Interviewer: The target is a RecX family transcriptional regulator from an Alphaproteobacteria bacterium: MGQSKHKEEQTPVNRQRRESRKSETGKKRLPRRITESYLHNSGLFYLQRFSASKAHFKRVMMRKVKRSCAAHTDQDFETCRALVEKLAERFEGSGLLNDALFARGLALSLRRQGRSRKAIFAKMTERGLKAEQIEVALERLSEEYGTDDREEEREAALRFARKRRLGPYRRGGAGASDPSVLKKELGAFARAGFSYETARGILLAENDEDALF

The starting design is a 64-residue minibinder: MSPLMIRIIGLLIQALMEMAEAKRAGKDNSPKYKRLEQRAKDHIETLKRLASGVGNDDDDDDEP

Computed backbone of the complex, before any changes:
Amino acid sequence: MGQSKHKEEQTPVNRQRRESRKSETGKKRLPRRITESYLHNSGLFYLQRFSASKAHFKRVMMRKVKRSCAAHTDQDFETCRALVEKLAERFEGSGLLNDALFARGLALSLRRQGRSRKAIFAKMTERGLKAEQIEVALERLSEEYGTDDREEEREAALRFARKRRLGPYRRGGAGASDPSVLKKELGAFARAGFSYETARGILLAENDEDALF
Amino acid sequence: MSPLMIRIIGLLIQALMEMAEAKRAGKDNSPKYKRLEQRAKDHIETLKRLASGVGNDDDDDDEP
Repeated sequence: MGQSKHKEEQTPVNRQRRESRKSETGKKRLPRRITESYLHNSGLFYLQRFSASKAHFKRVMMRKVKRSCAAHTDQDFETCRALVEKLAERFEGSGLLNDALFARGLALSLRRQGRSRKAIFAKMTERGLKAEQIEVALERLSEEYGTDDREEEREAALRFARKRRLGPYRRGGAGASDPSVLKKELGAFARAGFSYETARGILLAENDEDALF
Repeated sequence: MSPLMIRIIGLLIQALMEMAEAKRAGKDNSPKYKRLEQRAKDHIETLKRLASGVGNDDDDDDEP
């Protein structure tokens, strides 16, 4: 991640600026009014610190619009929404927003964390990507590494089991002879988004090589 | 220099190189060339904004 914004230490200018932004009651500070320049700068500041899909970026900017319009009721909400749409289109056209690039990086990061395909899909959808974009990103990642979906899913499940000390990684090394232990561990895999067949294959394995089958 | 600024400088250079190639090919009045010009102008404006500083108090609670 690149540079992040750091507020300067308390200075006379910063303290004075903060005080001048208080309402007459002195109880709270009003959000900034929405202008094209404000949204542009706020959008750039967001992208300096975070990656985003176009849809997620718009949601972030719209949250700022909603707060501002609630505080400044004379502002026309639809005009402000149109400014956000215009900004997102401009950033996409110039390459500052690139869903394909964002999707690839996120999918790779999540796979490295040992996430199931189901969990990856859920997270990427939450981040504003559509199913088609997610499928393309995962397919291209598989092509880059020369792997298929089943192979990748088992590798992720093994990483999950290793981190949680399940199945072949359980302390004591015992197999799943206790039904209550097996049930508990199957539940852990299910909550992580792994299929029963994948989980069973790993939990009943005697060692790493057996689990890879 | 921030990773975003580096990326924008790269995009600007690419647009300028494509414009130079189009001009050598006699295509500097094409719609594609005009789009490249606008893109280059947008990148220069973005670099100026980043150099002057962006962000404000309203951005303090931003999340990934």

Where do they meet?

Designer: Two binder helices rest against the target's Leu44, Leu47 and Leu96, with Arg90 nearby. The binder's acidic tail runs past the target's Phe45, Tyr46 and Phe50, among positively charged side chains. All structures and outcomes here are computed predictions, not measurements. Each mutant is compared with the parent, the best design so far.

Interviewer: In the binder's tail, Asp59 hydrogen-bonds to target Ser42, touches Phe45 and forms a salt bridge with Lys64. What does Asp59 to Trp do?

Designer: Predicted binding is much weaker. Tryptophan reaches the target's Tyr46, Val60 and Met61, but the hydrogen bond and salt bridge disappear and the binder shifts. The added nonpolar contact apparently cannot replace them.

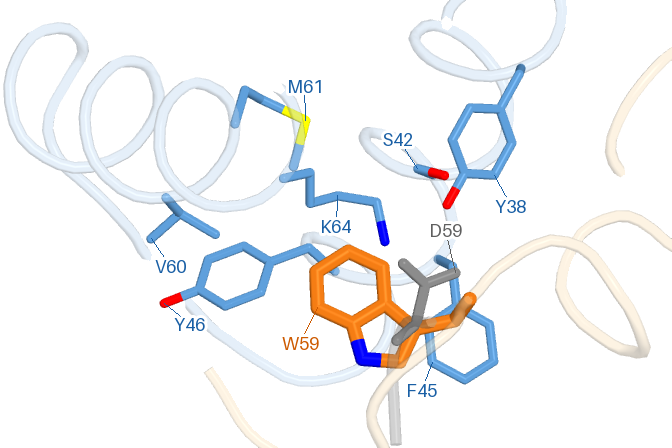
Binder Asp59 to Trp, with the old side chain gray, the new one orange and target residues, including Ser42, Phe45 and Lys64, blue. The close-ups each come from a single predicted structure, whose polar contacts are dashed; the description keeps to bonds found in a majority of the models.

Interviewer: The binder's Arg49, in helix 2, lies against target His40 and Leu44 and hydrogen-bonds to Asn41. And Arg49 to Trp?

Designer: That swap is predicted to destabilize the complex greatly. Tryptophan keeps the Asn41 bond and reaches target Phe45, but binder Val54 loses its hold on that same patch. The large ring probably crowds it out.

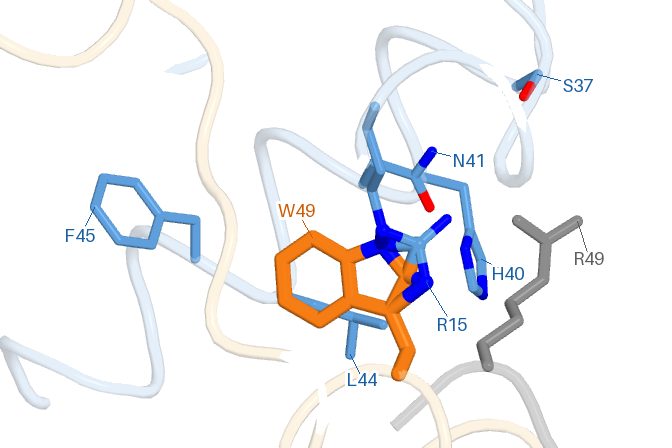
Binder Arg49 to Trp, beside target His40, Asn41, Leu44 and Phe45.

Interviewer: What about Asp62 to Pro? This tail aspartate touches target Tyr46 and pairs with the target's Arg49 and Lys64.

Designer: The mutant is far less likely to bind, by the model. Proline makes no lasting contact, and the binder moves. Its Asp60 picks up salt bridges to target Lys64 and Arg67, but these seem a poor substitute.

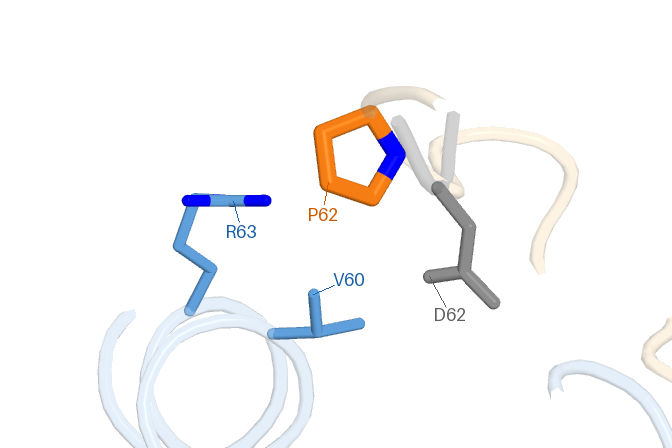
Binder Asp62 to Pro, with the parent overlaid on the new pose, near target Val60 and Arg63.

Interviewer: Binder Arg39, in helix 2, only grazes target Gly93 and Ser94. How does Arg39 to Gln fare?

Designer: Predicted binding is essentially unchanged, so the parent stays. Glutamine just brushes Gly93, and there was probably little interaction to lose.

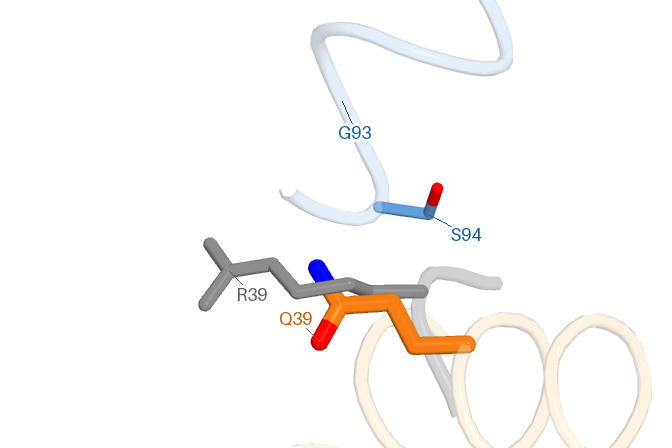
Binder Arg39 to Gln, next to target Gly93 and Ser94.

Interviewer: Pro64, at the binder's tip, rests on target Phe50. What happens with Pro64 to Val?

Designer: The modelled interaction gets much weaker. Valine finds no stable partner, the binder shifts, and its Asp59 loses target Ser42. Proline's rigid ring may help seat the tail.

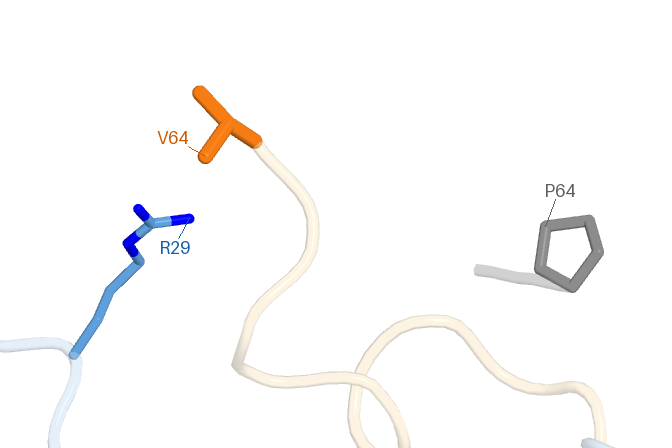
Binder Pro64 to Val, with the parent overlaid on the new pose, near target Arg29.

Interviewer: In binder helix 2, Leu50 sits against target Leu44 and Gln48. What does Leu50 to Glu bring?

Designer: It is far inferior by the score. The binder can't be placed reliably, so its new contacts are unknown. Pressing a charge against the target's leucine is a plausible cost.

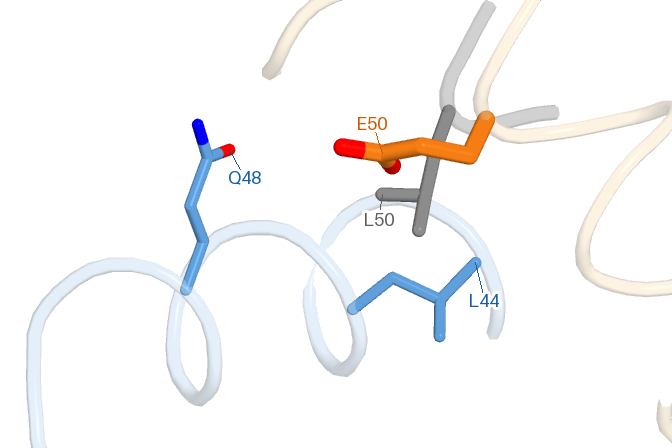
Binder Leu50 to Glu, with target Leu44 and Gln48.

Interviewer: The tail's Glu63 hydrogen-bonds through its backbone to target Tyr46. How about Glu63 to Trp?

Designer: Predicted binding is weaker. The ring lies among target Phe45, Tyr46, Phe50 and their neighbours, but the binder moves and its Asp58 leaves target Pro31 and Arg32. Fitting the ring in seems to cost more than it earns.

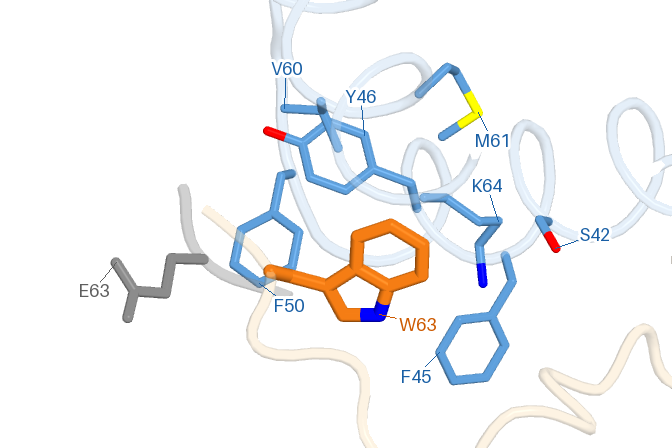
Binder Glu63 to Trp, among target Phe45, Tyr46, Phe50, Val60 and Met61.

Interviewer: Back to binder Asp59, with its target partners Ser42, Phe45 and Lys64. What about Asp59 to Gln?

Designer: By the model, this mutant is less likely to bind. Glutamine holds no steady contact. Together with the tryptophan result, that suggests the position needs a short, negatively charged side chain.

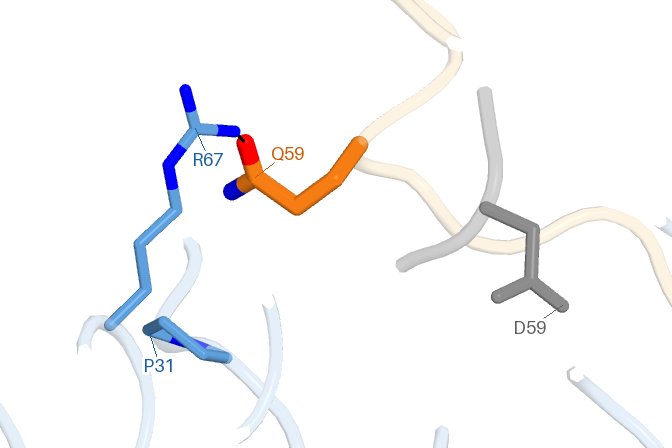
Binder Asp59 to Gln, with the parent overlaid on the new pose, near target Pro31 and Arg67.

Interviewer: And Pro64 to Leu, replacing the binder's proline on target Phe50?

Designer: It is predicted to destabilize the complex severely. Like valine, leucine fails to settle on the target, the pose changes, and binder Asp59 loses its bond to target Ser42. Being hydrophobic is apparently not enough here.

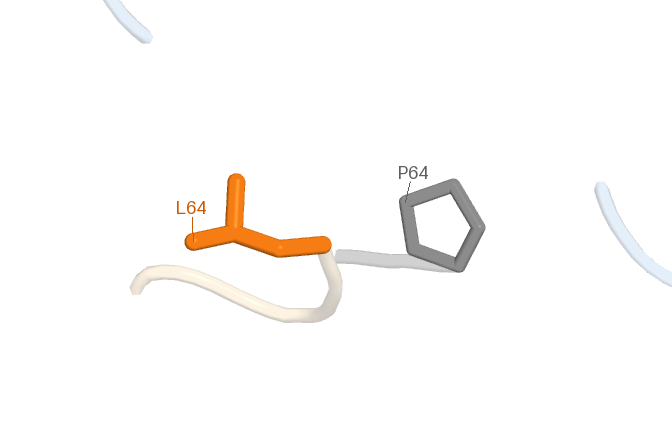
Binder Pro64 to Leu, with the parent overlaid on the new pose.

Interviewer: Just past helix 2, binder Val54 nestles against target Asn41, Leu44 and Phe45. What comes of Val54 to Lys?

Designer: Much weaker predicted binding. Lysine only skims Asn41 and Phe45, and binder His43 loses its hydrogen bond to target Ser94. A long, charged side chain likely covers this largely nonpolar patch poorly.

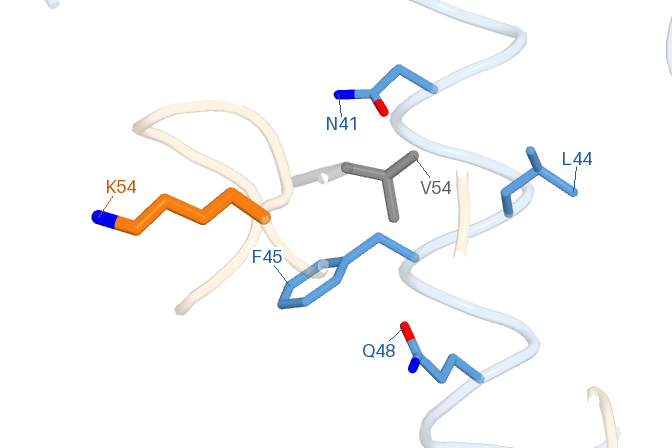
Binder Val54 to Lys, beside target Asn41, Leu44 and Phe45.

Interviewer: The tail's Asn56 leans on target Tyr38. How does Asn56 to Arg do?

Designer: The modelled interaction gets weaker. Arginine still touches Tyr38 but sits close to target Arg32, and the positive charges probably repel.

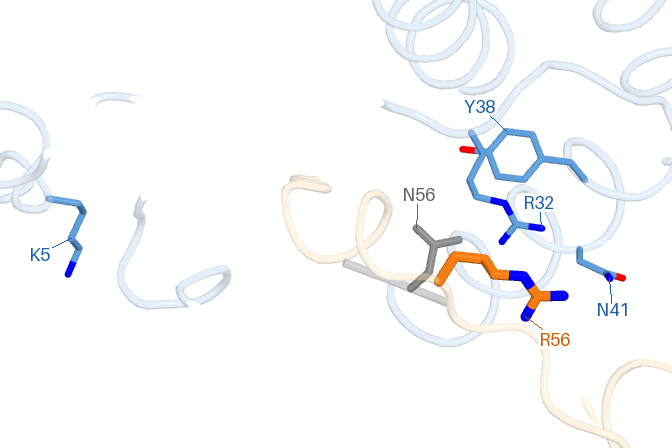
Binder Asn56 to Arg, near target Arg32 and Tyr38.

Interviewer: In binder helix 2, His43 touches target Ser94 and hydrogen-bonds to its backbone. What about His43 to Asn?

Designer: Predicted binding is stronger, and this mutant becomes the parent. Asparagine hardly reaches Ser94, so its own contacts don't explain the gain. New hydrogen bonds elsewhere may contribute, from binder Arg49 to target His40 and from binder Asp58 to target Tyr38.

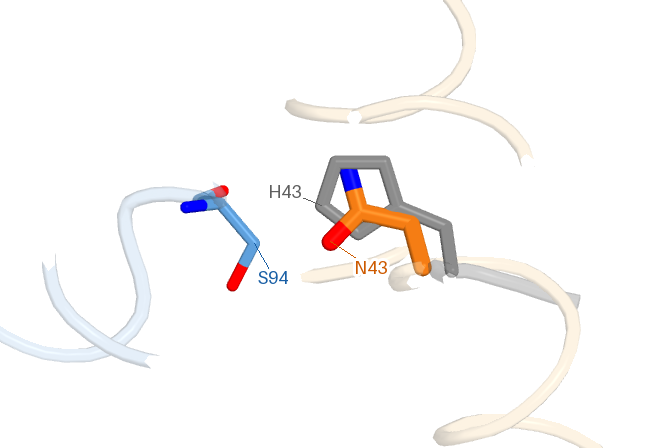
Binder His43 to Asn, next to target Ser94.

Interviewer: In this parent, the tail's Asp57 forms salt bridges with target Arg21 and Arg29. And Asp57 to Phe?

Designer: That mutant is inferior by the score. Phenylalanine makes no lasting contact, so the lost charge pairing is the likely cause.

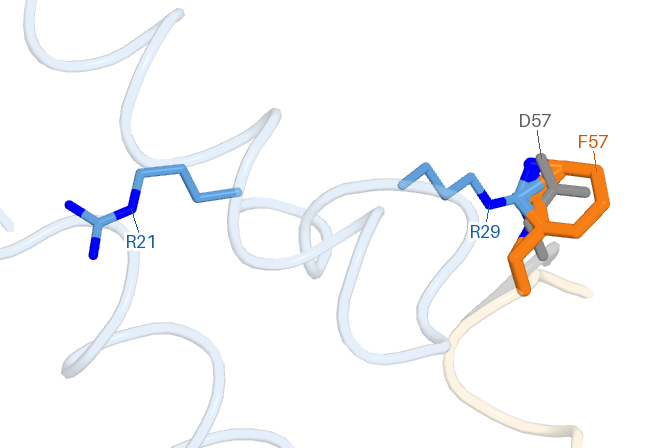
Binder Asp57 to Phe, with target Arg21 and Arg29.

Interviewer: Binder Thr46, in helix 2, touches target Leu44. What does Thr46 to Asp do?

Designer: It is predicted to stabilize the complex, and joins Asn43 in the parent. Aspartate keeps the Leu44 contact while adding a hydrogen bond to target His40 and a salt bridge to Arg90. Binder Asn43 also bonds to the backbone of target Ser94. The charge probably helps because it has partners within reach.

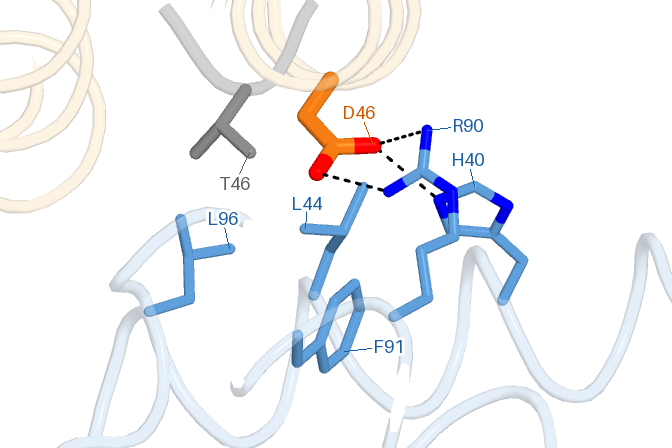
Binder Thr46 to Asp, among target His40, Leu44 and Arg90.

Interviewer: In binder helix 1, Leu11 lies against target Gly95. How about Leu11 to Asp?

Designer: The mutant is much less likely to bind, by the model, and no trustworthy pose emerges. Leucine may cover a stretch of target backbone where a charge would have no partner.

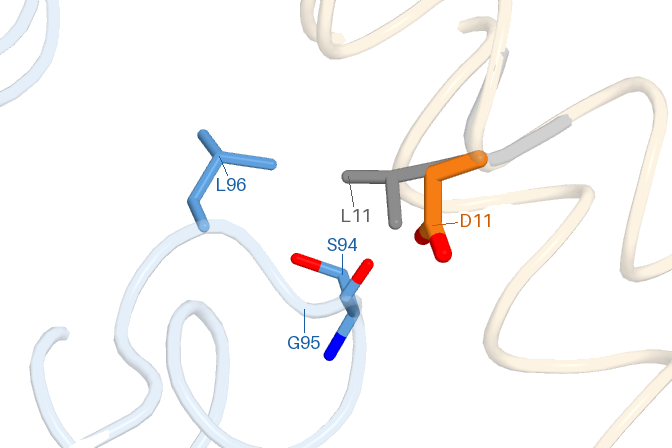
Binder Leu11 to Asp, overlaid on the parent's pose, near target Ser94, Gly95 and Leu96.

Interviewer: Which design comes out best?

Designer: The one carrying His43 to Asn and Thr46 to Asp, with a confidently modelled interface and far stronger predicted binding than the start: MSPLMIRIIGLLIQALMEMAEAKRAGKDNSPKYKRLEQRAKDNIEDLKRLASGVGNDDDDDDEP

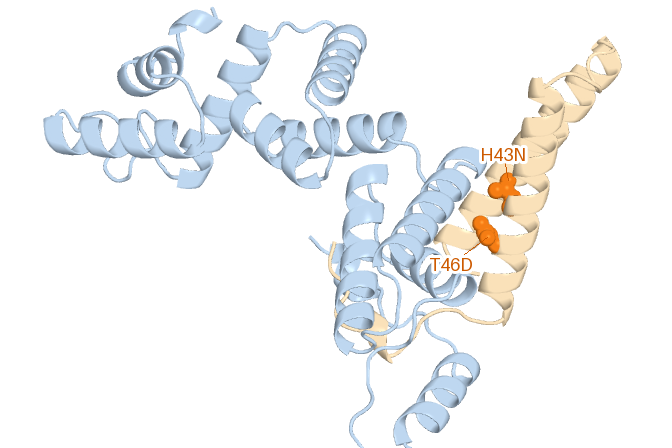
The final complex, with the target pale blue, the binder pale orange, and the binder's Asn43 and Asp46 side chains as orange spheres.

Interviewer: So what does this target want from a binder?

Designer: The predictions favor nonpolar side chains at binder positions 11, 50 and 54, covering target Gly95 and the Leu44 patch. Around them, they favor the binder's Asn43, its Arg49, and an aspartate at 46 that reaches target His40 and Arg90. In the tail, they favor aspartates at 57, 59 and 62 facing the target's arginines and lysine, with Pro64 on target Phe50. They argue against charges at those nonpolar positions, a positive residue beside target Arg32, and bulky aromatics in place of the charged interface residues, even when the ring touches more of the target.